Designing a minibinder for large ribosomal subunit protein bL12c

The starting design is a 94-residue minibinder that rests its third and fourth helices against a mostly helical patch of its target, large ribosomal subunit protein bL12c. All structures and binding effects here are computed, and only experiments could confirm them.

Target sequence: MSEKINQIVEELKTLTLLEASELVAAIEETFGVDASASTGGGVVMAVAPAAAEEVEEKTEFTVMLDEVPADKKIAVLKVVRTLTGLGLKEAKELVESTPKMVQEGLGKDAAEDAKKQIEDAGGKVSLT

Starting design: SMYLLRRSFRRALRKLRRRQPRFAYYADRFMEFQERYPEDFPSEEAYISAIFGDFVREETAGASEAEESFILQFAWNLFEELEEELRELEAALN

Predicted starting complex, target first:
């Protein structure tokens, strides 16, 4: 091995785990390769412009509780407490202060699941 | 004050028990729970949030969905009675 390669190996031995992670990221950036993607993503990457447009679709959703019928407040309260982990007082105030945000930053499937659960309990929900 | 808040709880529980006898069992259980519940909270609001949450958690452990719904209905009605008591107390202090 050349003397240069030996010196690089010796310096690599002194790296912490954090520094090694940062080095991998810098190598990926410098050389334009994704070391984790060498296994099978190549064809998908070749169509990246179309995938990027689909990735630009809204990926985070906010679940808004728009209205709760008076006779459904307890059923909706139960679901809201389960979804949010809020205490009884805070969940009651949320149900009574509609329209109100229930959750934010959810993926599409999680947001639709939360919406369905609240609607099944009798609340009116919108995703934004 | 914490004394006045706990008194308001007792008054709300007695009113709820009388007005809606279906809640008598849980009104009595809440009263016993409050007697052993800690009072060292940074505010009255923190106490209210904590005692309602802890009571419901203990009572619904292992409960059926119907039992859970009834316990939540009790807690909702107690909270409304408590709010009325606190409004009356505030008016009386003015």
């Amino acid at each position: 091995m050349s003397e240069k390669i030996n010196q690089i190996v010796e310096e690599l031995k002194t790296l912490t785990l954090l520094e090694a992670s940062e080095l991998v990221a810098a190598i990926e950036e410098t050389f334009g390769v994704d070391a984790s993607a060498s296994t099978g993503g190549g064809v998908v990457m070749a169509v990246a412009p179309a995938a990027a447009e689909e990735v630009e679709e809204k990926t985070e959703f906010t679940v808004m509780l728009d209205e709760v019928p008076a006779d459904k407040k307890i059923a909706v309260l139960k679901v809201v407490r389960t979804l949010t982990g809020l205490g009884l007082k805070e969940a009651k105030e949320l149900v009574e202060s509609t329209p109100k945000m229930v959750q934010e930053g959810l993926g599409k499937d999680a947001a639709e699941d939360a919406k369905k659960q609240i609607e099944d309990a009798g609340g009116k929900v919108s995703l934004t | 004050s914490m004394y006045l808040l706990r008194r308001s709880f007792r008054r709300a529980l007695r009113k709820l028990r009388r007005r809606q006898p279906r809640f008598a069992y849980y009104a009595d259980r809440f009263m016993e729970f409050q007697e052993r519940y800690p009072e060292d909270f940074p505010s009255e609001e923190a106490y209210i949030s904590a005692i309602f949450g802890d009571f419901v958690r203990e009572e619904t452990a292992g409960a059926s969905e119907a039992e859970e719904s009834f316990i939540l209905q009790f807690a909702w009605n107690l909270f409304e009675e408590l709010e009325e008591e606190l409004r009356e107390l505030e008016a009386a202090l003015n």

On binder helix 4, Trp76 nestles among target Lys73, Ile74, Leu77, Lys92, Val95 and Glu96. The binder's Leu72 and Phe79 pack on either side of it, and its Glu68 forms a salt bridge with target Lys78. From binder helix 3, Glu45 pairs with target Lys89, Ser49 hydrogen-bonds to target Glu90, and Phe52 leans on target Leu88. Each variant mutates the working design, meaning the best binder so far, and is compared with it.

1. What does Trp76Gly do on helix 4? Predicted affinity falls sharply. Glycine removes the ring that touches six target residues, and no reliable binding position emerges. The likely cause is lost nonpolar packing against target Ile74, Leu77 and Val95.

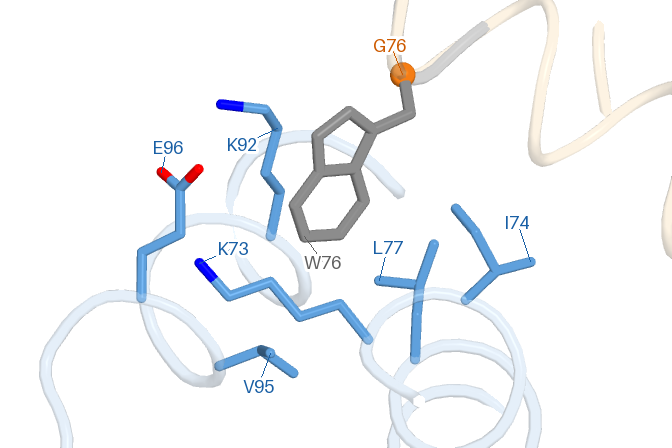
Trp76Gly is overlaid on the earlier pose near target Ile74, Leu77 and Val95, with the old side chain gray, the new residue orange and target residues blue. Each close-up shows one of several predicted models, with close polar atoms joined by dashes; some don't hold up in repeat predictions, and the text doesn't count them.

2. How does Glu45Gln + Trp76Ser fare? It comes out far behind in the prediction, with no dependable placement on the target. Glutamine lacks the charge that pairs with target Lys89, and small, polar serine cannot cover the tryptophan's footprint. Losing the ring may be enough, though the two effects are not separated.

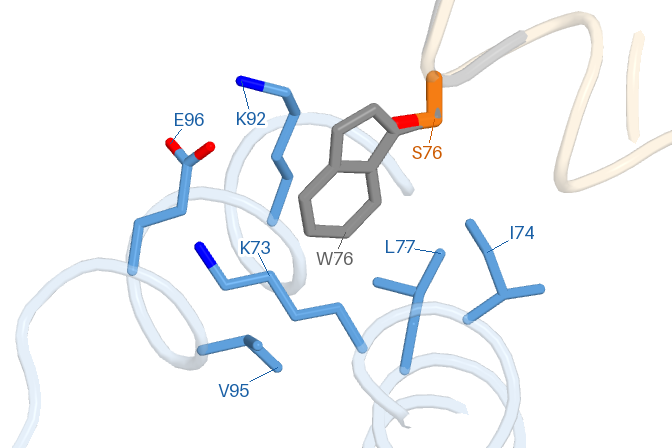
Trp76Ser is overlaid on the earlier pose among target Ile74, Leu77, Lys92 and Val95.

3. What follows from Glu80Gln on helix 4? Predicted binding is much weaker. Binder Glu80 lies near the like charge of target Glu96, so a neutral amide might seem a relief, yet the binder's placement becomes uncertain. The starting contacts do not explain this.

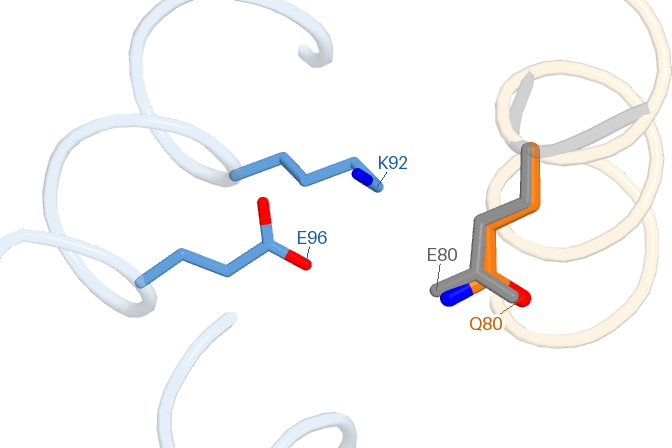
Glu80Gln is overlaid on the earlier pose beside target Lys92 and Glu96.

4. Where does Glu68Trp + Phe79Gln leave the design? Predicted affinity is far lower, and no convincing complex is modelled. Tryptophan cannot keep the salt bridge to target Lys78, while glutamine puts a polar group where a ring lay against target Lys89 and Lys92. Either helix 4 mutation could be responsible.

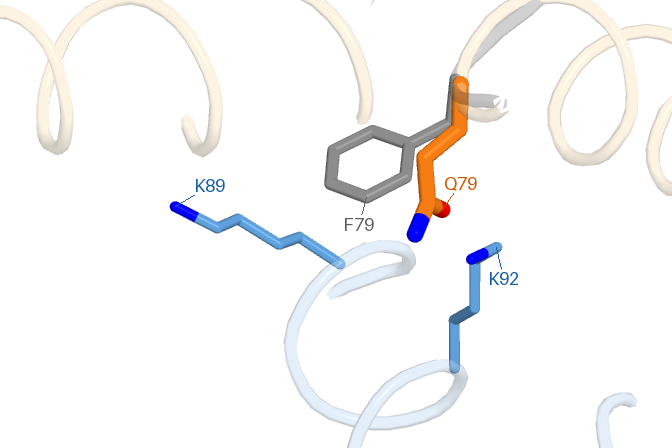
Phe79Gln is overlaid on the earlier pose next to target Lys89 and Lys92.

5. What about Ile48Ser + Glu68Asn, on helices 3 and 4? The pair is predicted to be very harmful. Binder Ile48 only grazes target Lys89, whereas binder Glu68 both packs and pairs with target Lys78. The variant has no trustworthy pose, so lost charge pairing and lost nonpolar bulk both remain possible causes.

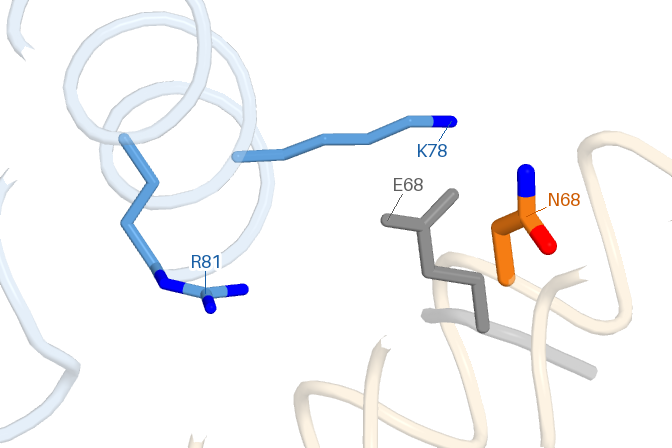
Glu68Asn is shown with target Lys78 and Arg81.

6. How does Phe52Leu play out on helix 3? Predicted affinity is about the same, so the starting design stays. Leucine meets target Leu88 as phenylalanine does, suggesting that this contact needs no aromatic ring. Elsewhere, binder Glu80 gains a salt bridge to target Lys92, while binder Glu83 nears the like charge of target Glu93.

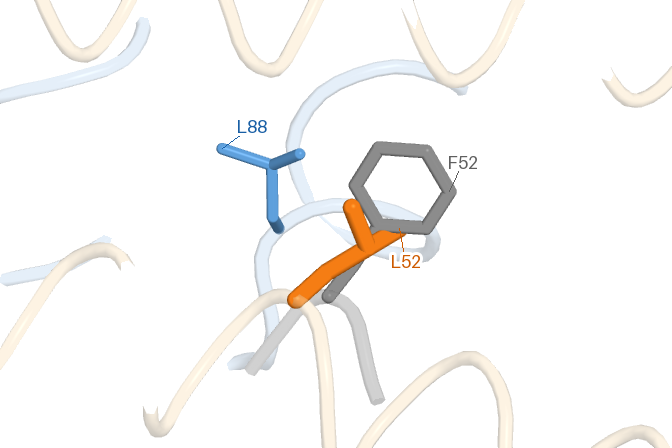
Phe52Leu appears beside target Leu88.

7. What happens with Phe79Met on helix 4? Predicted affinity rises greatly, and this becomes the working design. Methionine keeps the contacts with target Lys89 and Lys92 and also reaches Leu88, probably because its flexible nonpolar chain fits better than a rigid ring. Binder Ile48 and Val56 now settle against target Lys89 and Leu88, respectively. In exchange, binder Phe52 loses its packing with target Leu88, as does binder Glu68 with target Lys78.

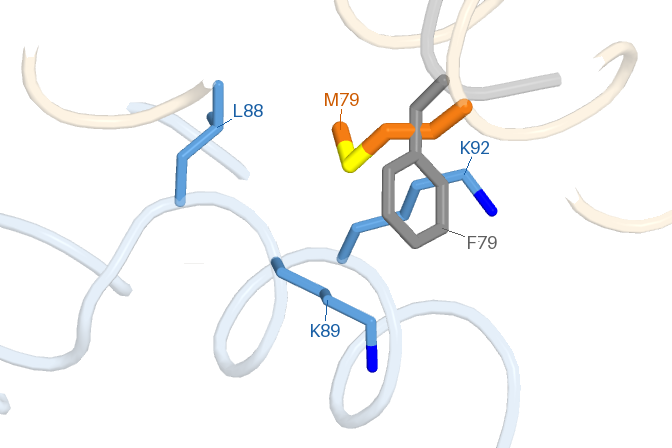
Phe79Met is drawn with target Leu88, Lys89 and Lys92.

8. What is the effect of Ile48Val on helix 3? It is predicted to be harmless but brings no gain, and is not kept. Valine, one carbon smaller, still rests against target Lys89, so either branched side chain seems to suit the lysine's hydrocarbon stem.

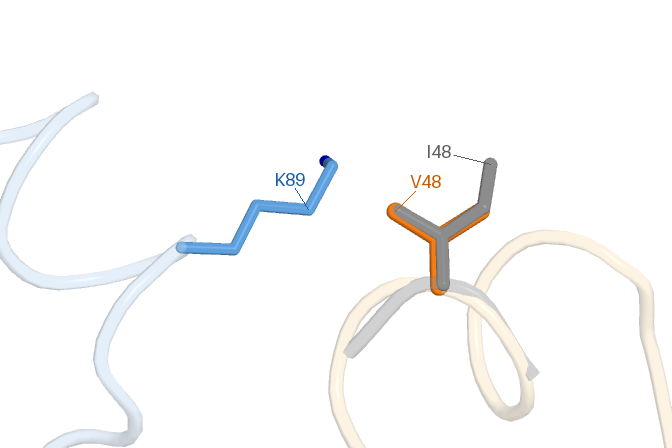
Ile48Val is shown next to target Lys89.

9. How does Trp76Arg compare? Predicted binding is far weaker, and the binder cannot be placed with confidence. Arginine is large, but it brings a positive charge to a site lined by the target's nonpolar residues and its Lys73 and Lys92. Size alone apparently cannot replace a broad aromatic surface.

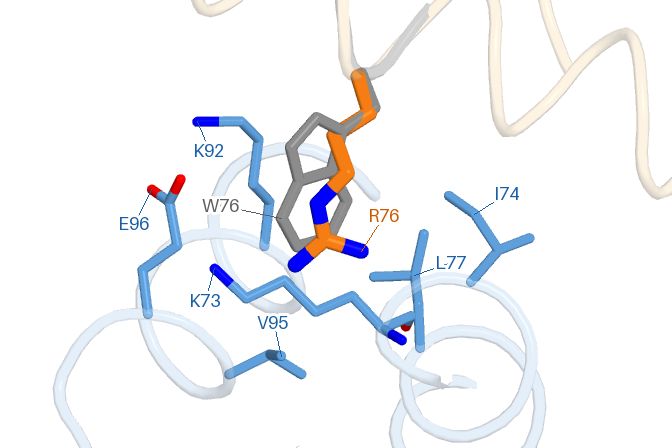
Trp76Arg is overlaid on the earlier pose among target Lys73, Leu77, Lys92 and Val95.

10. What comes of Glu80Asp? Predicted affinity is higher, and the mutation joins Phe79Met in the working design. Where glutamate only packs against target Lys92, aspartate forms a salt bridge, although target Glu96 remains close. The shorter chain seems to position its charge better, and a useful charge here would also fit the Glu80Gln result.

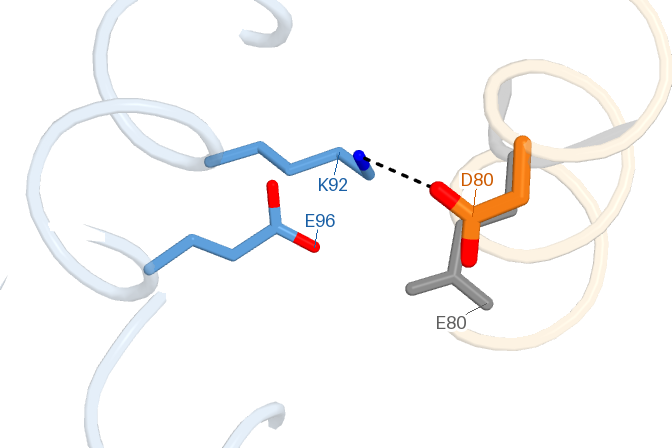
Glu80Asp appears with target Lys92 and Glu96.

11. What does Leu72Val do on helix 4? It comes out behind in the prediction. Leucine touches target Ile74 and Lys78, but valine reaches only Ile74. A salt bridge from binder Glu65 to target Lys78 also disappears, so leucine's extra reach may help hold that lysine in place.

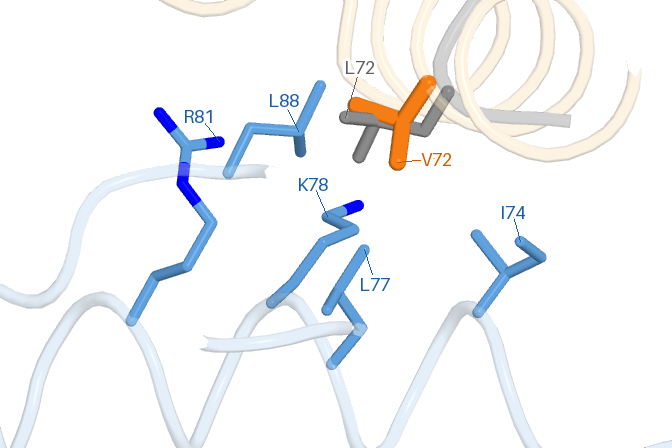
Leu72Val is drawn among target Ile74, Leu77, Lys78, Arg81 and Leu88.

12. How does Val56Ser fare on helix 3? Predicted binding hardly changes, and valine stays. Serine gives up valine's packing against target Leu88, merely brushing that residue and target Arg81. Binder Leu72 gains a contact with target Leu88, which may compensate.

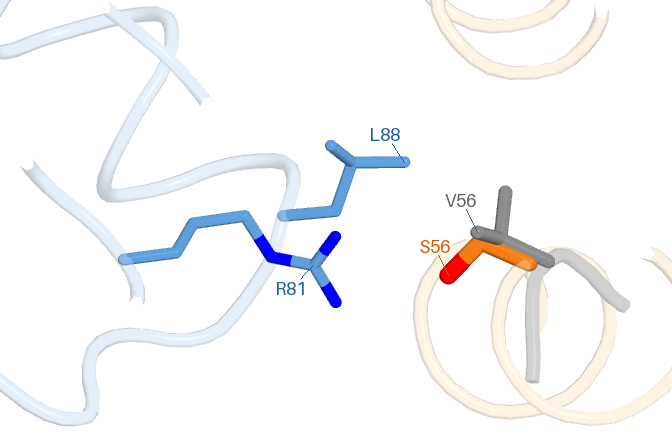
Val56Ser is shown near target Arg81 and Leu88.

13. What about Glu45Tyr on helix 3? Predicted affinity holds level, and the mutation is not adopted. Glutamate pairs with target Lys89 but sits near negative Glu93. Tyrosine lies against target Lys89, Glu90 and Glu93 and hydrogen-bonds to both acids, apparently an even trade for the salt bridge.

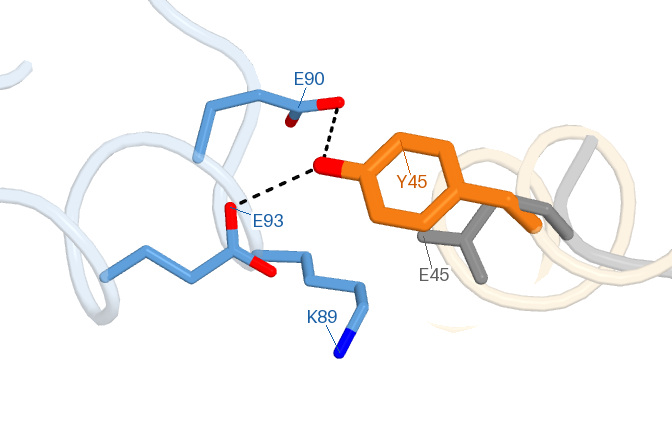
Glu45Tyr appears beside target Lys89, Glu90 and Glu93.

14. Where does Gly53Asp + Ser69Asp lead? Predicted binding is stronger, and both mutations enter the working design. On binder helix 3, where glycine has no stable contact, Asp53 meets the target's loop residue Gly87 and hydrogen-bonds to the backbone of its Leu88. On binder helix 4, Asp69 replaces serine's hydrogen bond to target Lys78 with a salt bridge and touches target Ile74. Both changes look useful, but neither can be credited alone.

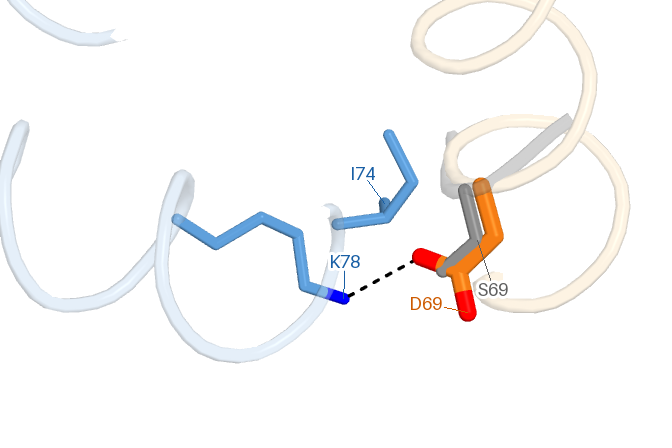
Ser69Asp is drawn with target Ile74 and Lys78.

15. What follows from Glu83Gln on helix 4? The prediction is essentially a tie, so glutamate remains. It only skims target Lys92, and glutamine makes no lasting contact, suggesting that charge matters little at this edge of the interface.

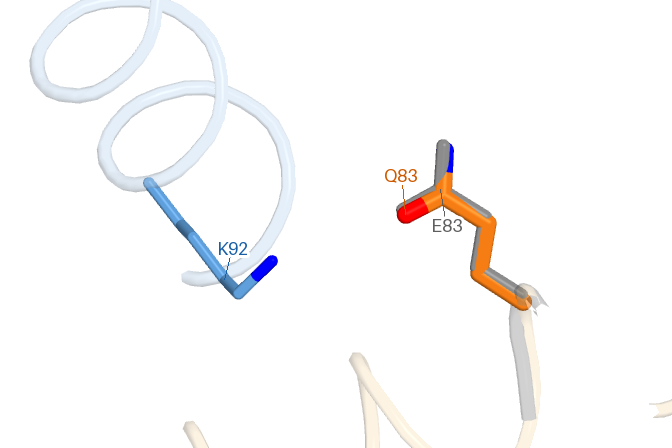
Glu83Gln is shown with target Lys92.

16. How does Asp53His + Glu83Val compare? Predicted affinity falls, and the working design stands. Histidine loses the hydrogen bond to the backbone of target Leu88 and scarcely reaches Gly87, while valine gives up a faint contact with target Lys92. The lost hydrogen bond is the likelier cause, but valine, which favors helices less than glutamate does, may contribute.

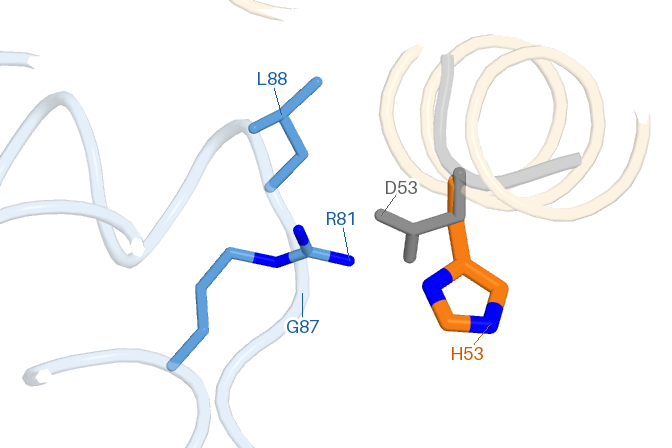
Asp53His appears near target Arg81, Gly87 and Leu88.

The best design overall is variant 14, carrying Gly53Asp + Ser69Asp + Phe79Met + Glu80Asp. Its predicted affinity is far higher than that of the starting design, and its interface is modelled with confidence.

Final design: SMYLLRRSFRRALRKLRRRQPRFAYYADRFMEFQERYPEDFPSEEAYISAIFDDFVREETAGASEAEEDFILQFAWNLMDELEEELRELEAALN

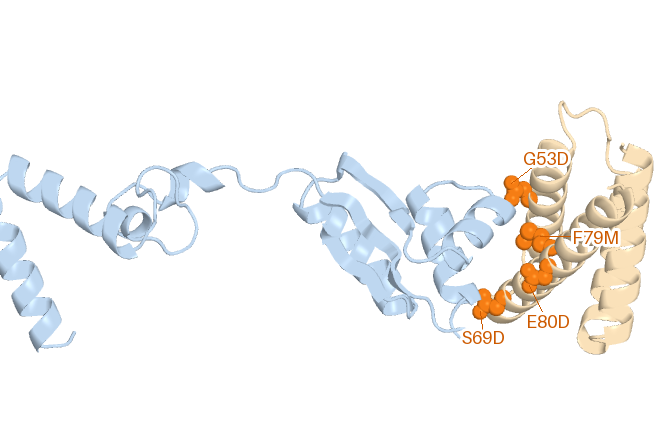
The whole final complex shows the target in pale blue and the binder in pale orange, with side chains that differ from the start as orange spheres.

Against this target, the predictions favor a nonpolar strip along binder helix 4. Tryptophan at 76 covers the patch around target Ile74, Leu77 and Val95, methionine at 79 fits against target Leu88, Lys89 and Lys92, and leucine at 72 spans target Ile74 and Lys78.

Around that strip, they favor well-placed acids. Binder Asp80 pairs with target Lys92, binder Glu65 and Asp69 with target Lys78, and binder Asp53 bonds to the backbone of target Leu88, though the gain at 53 and 69 is seen only jointly. Binder positions 45, 48, 52, 56 and 83 each tolerate the single mutation tried there.

The predictions argue against a small or positively charged residue at binder position 76, a shorter one at 72, or a neutral amide at 80. Replacing the binder's Glu68 or Asp53 also calls for caution, although that evidence comes only from paired mutations.